Q: My target is segregation and condensation protein B from Staphylococcaceae: MEKMEIIEGLLYIAGDAGLSEEQLIMHVPITKAHLEKVVGEYSRPNLTIQRHGDRYFLQTTPEMEKYIQRILNDRPSQKLSQASLEVLSIIAYNQPVSRGDIEMMRGVASDGPVSTLLGKGLIAKKNMHDERAAHFVTTGHFLQLFGLESLEALPTQKDILEQEEMDLFFESIEEE

My starting design is a 64-residue minibinder: MSEEERLKELTEEANELLDENSGGGSKEESKKLAKILYKMAELPERRFEERLRREGESESEEER

Predicted starting complex, target first:
Amino acid sequence: MEKMEIIEGLLYIAGDAGLSEEQLIMHVPITKAHLEKVVGEYSRPNLTIQRHGDRYFLQTTPEMEKYIQRILNDRPSQKLSQASLEVLSIIAYNQPVSRGDIEMMRGVASDGPVSTLLGKGLIAKKNMHDERAAHFVTTGHFLQLFGLESLEALPTQKDILEQEEMDLFFESIEEE
Amino acid sequence: MSEEERLKELTEEANELLDENSGGGSKEESKKLAKILYKMAELPERRFEERLRREGESESEEER
Repeated sequence: MEKMEIIEGLLYIAGDAGLSEEQLIMHVPITKAHLEKVVGEYSRPNLTIQRHGDRYFLQTTPEMEKYIQRILNDRPSQKLSQASLEVLSIIAYNQPVSRGDIEMMRGVASDGPVSTLLGKGLIAKKNMHDERAAHFVTTGHFLQLFGLESLEALPTQKDILEQEEMDLFFESIEEE
Repeated sequence: MSEEERLKELTEEANELLDENSGGGSKEESKKLAKILYKMAELPERRFEERLRREGESESEEER
């Protein structure tokens, strides 16, 4: 069986969790250089392999969107409550963080949103050596769902201000 | 518009983009989602910092 086919099958089974580069190197087996070549050469009309952080995922291509939309009308969406999205955002930018830190920043209890995000696989517990309370971090599934290559792709204040300046400029041109 | 209404609008926009993104979203949609993440994190952090500043000012006045 070709390396490409083995990788595809392993990523299919891994689902939303994906597989790390190390896992693929070990279990295929494959060298790093060959893995990068195989992923780069993977080309199908319906499926693609994407890297988010240190993990690889099998995903549908944009060409599949219209077919997926037909099915999603009959299934629950990936909808997040306002509270869950707020907590997720705090974790994304301040990780690792405890529930107590999240509650301090929000000013309200966060047990529910944390539980929801854990259940959706968007965050995970991380034990800190000298801390009794669990701390939370985002997962590879979070990166996949939000379309981020890595946590470094999260925008900074500078990135947002530059984008807002461009938006205002184009709005002024369009009004005239 | 209140901060609560702004958060609600950001939440609705995010969920619309997440539905579109679940099938392999575009670069543009991912940029919009990331911008919303920043905005959703900024508001509680800013309010927390303002609370600390006001408490610091009250302590200084008591010392006088």

How does it sit on the target?

A: The structures here are modeled, and every effect on binding is a prediction drawn from them, not a measurement. The binder's first helix lies against target Lys79, Gln82, Leu145 and Phe146. Its second helix runs from target Phe146, Pro155 and Ile160, past Tyr93 and Glu86, to Met104 and Met105.

Q: In the second helix, Ser30 touches target Gly147, and Phe48 rests on target Met104 and Met105. Is Ser30Glu with Phe48Leu a gain-of-affinity change?

A: No, predicted affinity is about the same, so the start remains the working design. Both new residues keep those partners, suggesting that the methionines do not need an aromatic ring.

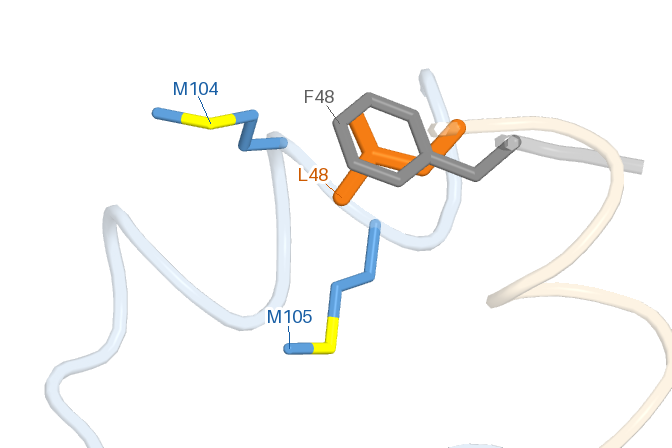
Phe48Leu beside target Met104 and Met105, with the old side chain gray, the new one orange and target residues blue. Each close-up shows one of several predicted models, with close polar atoms joined by dashes; the description keeps to bonds found in a majority of the models.

Q: Tyr38, in the same helix, contacts target Tyr93, Thr156, Gln157 and Ile160. Does Tyr38Val help or hurt?

A: It is predicted to hurt. Valine keeps target Tyr93 and Ile160 and adds Pro155, but loses Thr156 and Gln157. It is probably too short to span the surface that tyrosine covers.

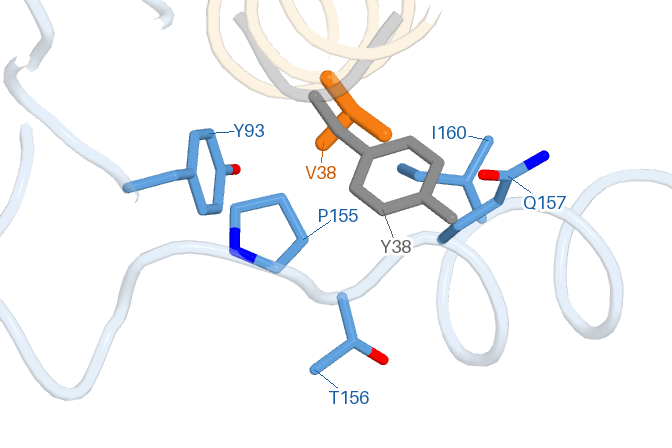
Tyr38Val among target Tyr93, Pro155, Thr156, Gln157 and Ile160.

Q: Loop residue Gly23 hydrogen-bonds through its backbone to target Thr60. Would ordering Gly23Ala with Phe48His, at the methionine patch, give me a better binder?

A: No, an equivalent one is expected. Ala23 has no stable target contact, while His48 keeps both methionines and hydrogen-bonds to the target's Met104 backbone. The changes may offset each other, or both may matter little.

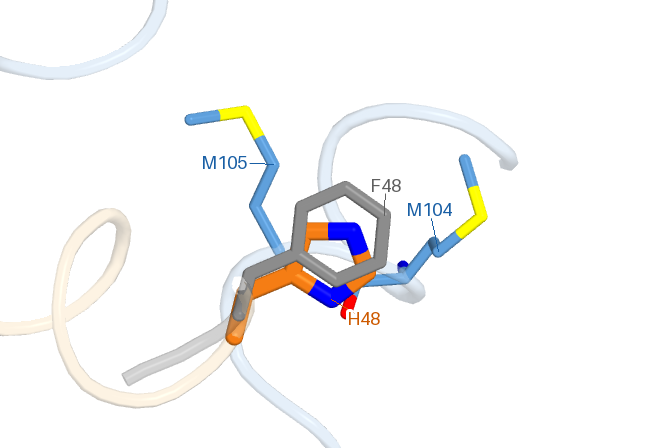
Phe48His beside target Met104 and Met105.

Q: Ala34, in the second helix, touches target Pro155. Predict the consequence for target engagement of Ala34Val with Phe48Tyr, again at the methionines.

A: Probably no change. Val34 adds target Leu148, and Tyr48 keeps both methionines. Losses elsewhere, including binder Arg47's salt bridge to target Glu86, may cancel the extra packing.

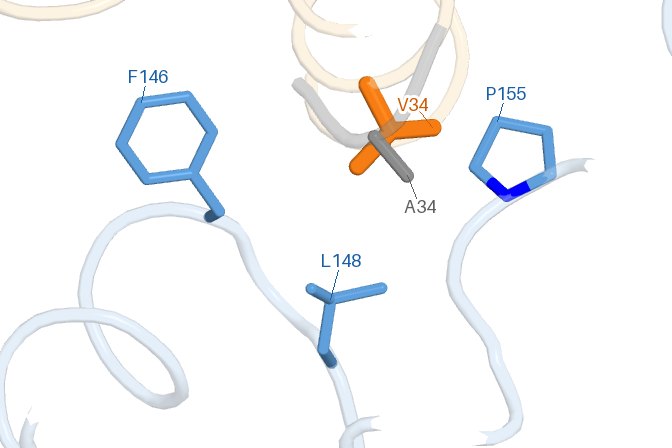
Ala34Val near target Phe146, Leu148 and Pro155.

Q: Ala14 in the first helix grazes target Leu85, and Glu45 in the second lies against target Met105. Does Ala14Gln with Glu45Gln gain affinity?

A: No, it reduces predicted affinity. Gln14 reaches target Leu85 and Phe146, while Gln45 nearly leaves Met105. A polar amide on a hydrophobic surface could be costly, as could the lost packing, and this trial cannot separate them.

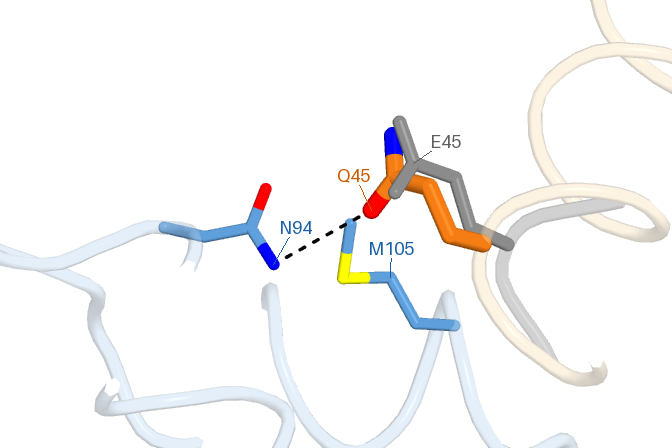
Glu45Gln near target Asn94 and Met105.

Q: Ala34 sits on target Pro155, while Glu62 in the binder's tail has no lasting partner. Does Ala34Gly with Glu62Pro help or hurt?

A: It helps in the prediction, and both mutations enter the working design. Gly34 only brushes target Tyr93 and Pro155, and Pro62 makes no stable contact. The contacts do not explain the gain.

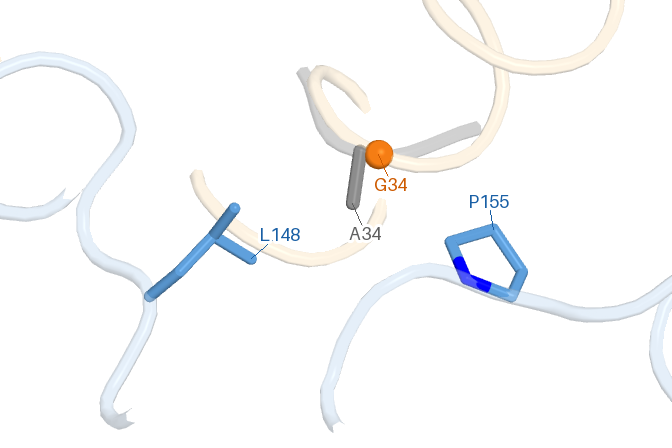
Ala34Gly near target Leu148 and Pro155.

Q: Asn15, in the first helix, touches target Lys79 and hydrogen-bonds to the Leu80 backbone. Would ordering Asn15Asp with Phe48Leu, on the methionines, improve my binder?

A: No, a worse binder is expected. Asp15 stays against target Lys79 but loses the hydrogen bond, plausibly because aspartate lacks asparagine's donor group. Leu48 keeps its partners and is tolerated in the first trial, making Asp15 the likelier cause.

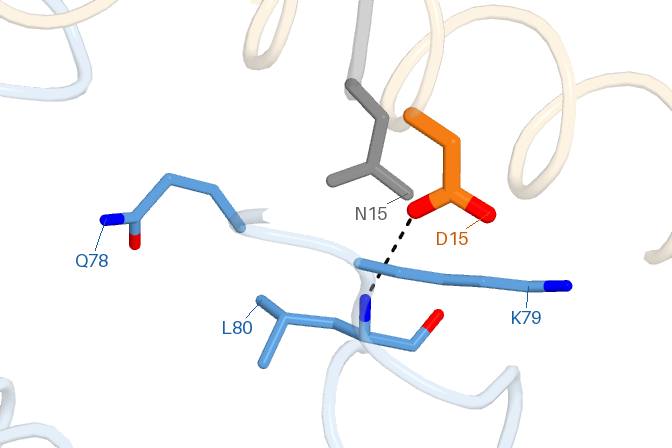
Asn15Asp beside target Gln78, Lys79 and Leu80.

Q: Pro44, within the second helix, contacts target Glu86 and Ile90. What does Pro44Val do to engagement?

A: It probably strengthens it, and Val44 joins the working design. The partners are unchanged, so the benefit may come from restoring the helical backbone hydrogen bond that proline cannot donate, while staying small and nonpolar.

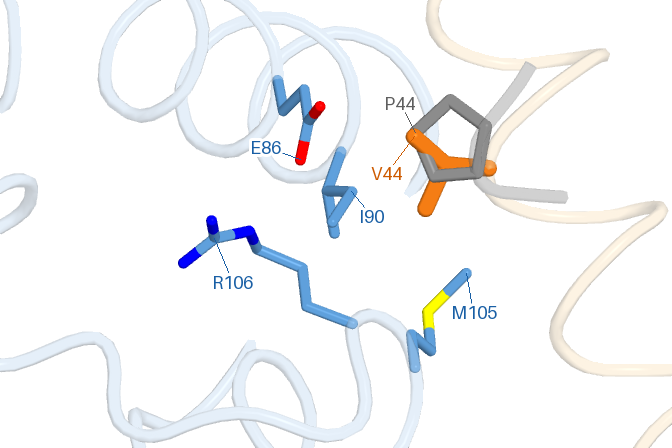
Pro44Val among target Glu86, Ile90, Met105 and Arg106.

Q: Lys35, in that helix, leans on target Ile160. Is Lys35Arg a gain-of-affinity substitution?

A: No, computed affinity is essentially unchanged, so lysine stays. Arginine also reaches target Pro155 and Gln163, but that extra contact apparently adds little.

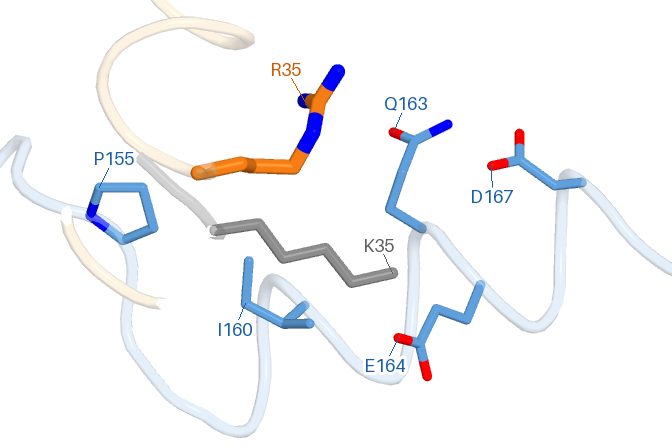
Lys35Arg near target Pro155, Ile160, Gln163, Glu164 and Asp167.

Q: Val44 meets target Glu86 and Ile90, and Arg51, further along the helix, hydrogen-bonds to the target's Met104 backbone. Does Val44Lys with Arg51Ile help or hurt?

A: It hurts, by prediction. Lys44 keeps both partners and forms a salt bridge with target Glu86, but Ile51 loses hold of the target. Either the missing hydrogen bond or a charge beside target Ile90 could be responsible.

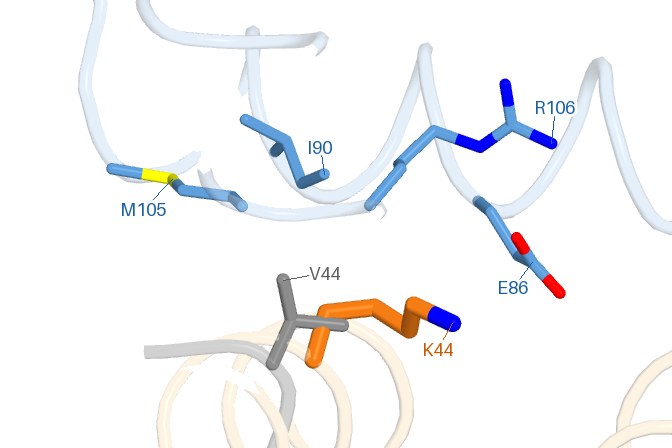
Val44Lys among target Glu86, Ile90, Met105 and Arg106.

Q: Glu3, in the first helix, has no stable partner, and Gly34 skims target Tyr93 and Pro155. Would ordering Glu3Phe with Gly34Gln give me a better binder?

A: Yes, a better one is predicted, and both are carried forward. Gln34 hydrogen-bonds to the backbone of target Phe146 and Gly147 and nestles against Leu148 and Pro155. Phe3 makes no lasting contact, so glutamine is the likelier contributor, though it is not tested alone.

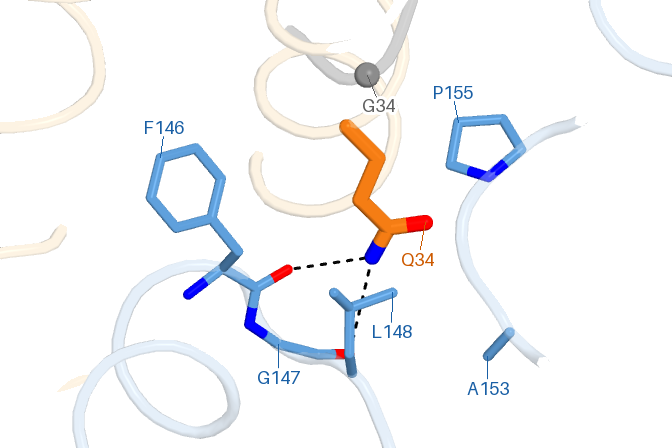
Gly34Gln among target Phe146, Gly147, Leu148, Ala153 and Pro155.

Q: Lys35 now touches target Ile160 and pairs with Asp167. Arg47, also in the second helix, pairs with target Glu86 near the like-charged Arg106. Predict engagement for Lys35Arg with Arg47Tyr.

A: Probably weaker. Arg35 trades its salt bridge for a hydrogen bond to target Gln163, and Tyr47 finds no stable partner. Lys35Arg alone is neutral on an earlier design, which points toward position 47, though both lost salt bridges may matter.

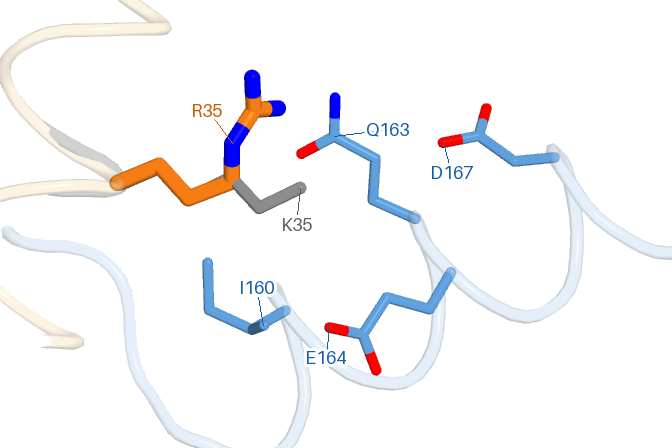
Lys35Arg near target Ile160, Gln163, Glu164 and Asp167.

Q: Glu4, in the first helix, hydrogen-bonds to target Gln82 near the like-charged Glu86. Leu33, in the second, rests on target Phe146. Does Glu4Arg with Leu33Asp raise affinity?

A: No, predicted affinity falls sharply. Arg4 loses the hydrogen bond, and Asp33 puts a carboxylate against target Phe146. Stripping water from that charge is probably the larger penalty, although neither mutation is isolated.

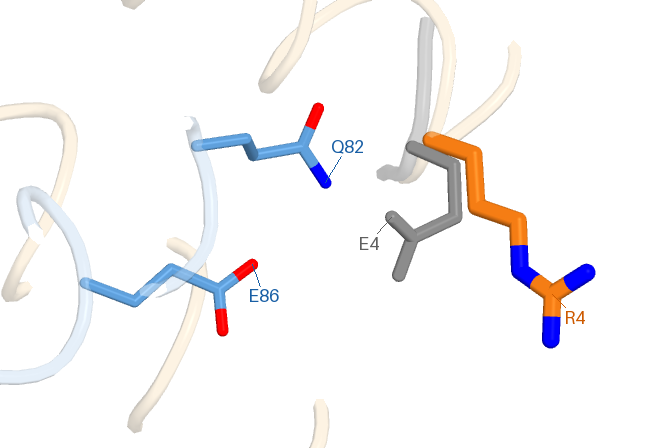
Glu4Arg near target Gln82 and Glu86.

Q: With Val44 against target Glu86 and Ile90, does Val44Lys alone help or hurt?

A: It is computed to hurt. Lysine keeps those contacts, pairs with target Glu86 and touches Arg106, while binder Arg47 loses its own bridge to Glu86. The mutation seems merely to swap salt bridges while placing a charge beside nonpolar and positive neighbors.

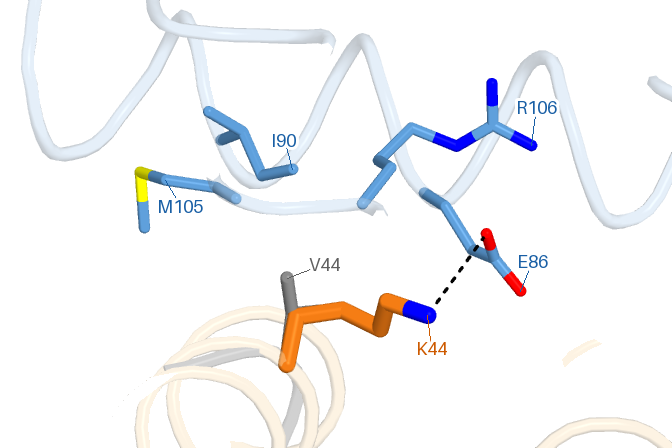
Val44Lys beside target Glu86, Ile90, Met105 and Arg106.

Q: Gln34 bonds to the target backbone at Phe146 and Gly147, and Leu37, a turn away, sits among target Ser89, Tyr93, Phe142 and Phe146. Would ordering Gln34Arg with Leu37Lys improve my binder?

A: No, a far worse binder is predicted. It cannot be placed reliably on the target, so its contacts are unknown. Burying lysine among aromatic rings is a plausible cause, and arginine may contribute.

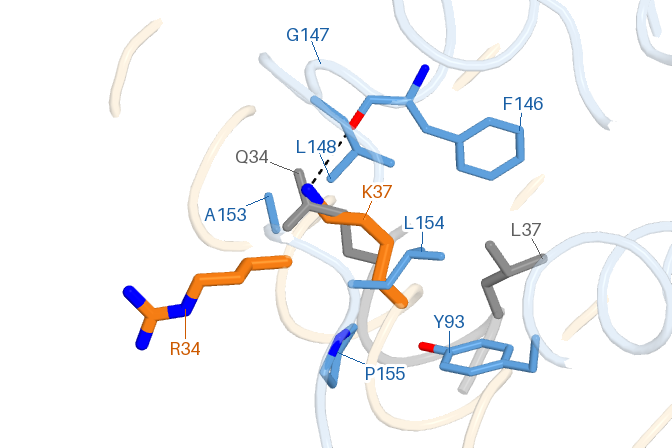
Leu37Lys and Gln34Arg with target Tyr93, Phe146, Gly147, Leu148 and Pro155.

Q: Loop residue Gly23 now has no regular partner, and Ser30 only grazes target Phe146 and Gly147. How does Gly23Glu with Ser30Tyr affect engagement?

A: Probably no change, so neither is kept. Glu23 remains unengaged, and Tyr30 lies more fully against those two target residues. Extra packing here appears to offer little.

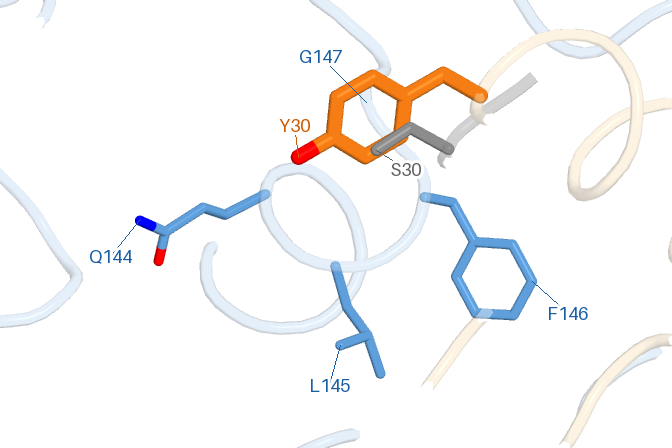
Ser30Tyr near target Gln144, Leu145, Phe146 and Gly147.

Q: Gln34 has its backbone bonds and touches target Leu148 and Pro155, while Phe48 covers both target methionines. Is Gln34Phe with Phe48Met a gain-of-affinity change?

A: No, modeled affinity drops. Phe34 contacts target Leu148 and Leu154 but cannot make glutamine's hydrogen bonds, and Met48 keeps only target Met105. Position 48 tolerates several replacements, so the lost bonds are the likelier cause, though reduced packing may add to it.

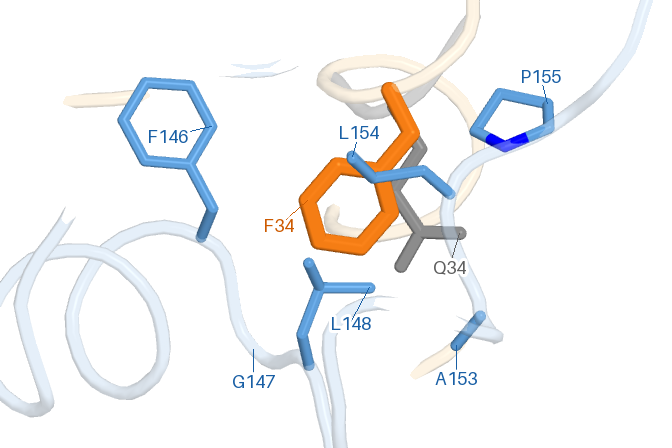
Gln34Phe among target Phe146, Gly147, Leu148, Leu154 and Pro155.

Q: Which design is best overall?

A: The one carrying Glu3Phe, Ala34Gln, Pro44Val and Glu62Pro, which has a confidently modeled interface and is predicted to bind far better than the start: MSFEERLKELTEEANELLDENSGGGSKEESKKLQKILYKMAELVERRFEERLRREGESESEPER

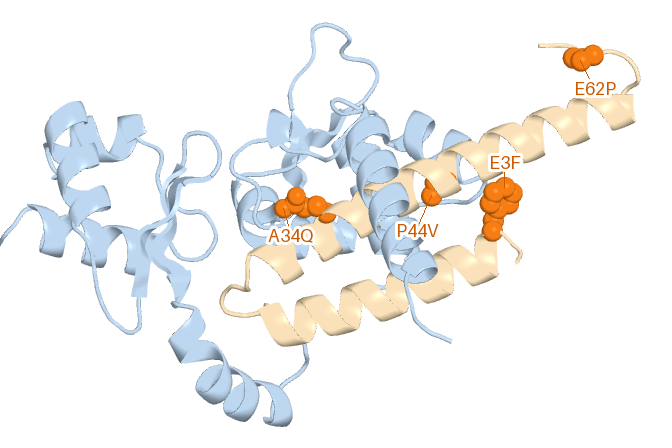
The final complex, with the target pale blue, the binder pale orange and side chains that differ from the start as orange spheres.

Q: What does this target want from a binder?

A: The predictions favor a hydrophobic center, with binder Leu33 and Leu37 against the aromatic surface around target Phe146, and a large side chain such as Tyr38 reaching target Thr156 and Gln157. They favor amides at binder positions 15 and 34 that hydrogen-bond to the target backbone, compact nonpolar valine at 44, and Arg47 paired with target Glu86.

Binder positions 23, 30 and 48 look permissive, while Phe3 and Pro62 have no evident interface role. The predictions argue against valine at 38 and lysine at 44 and, from paired mutations only, against charges at 15, 33 and 37 or phenylalanine at 34.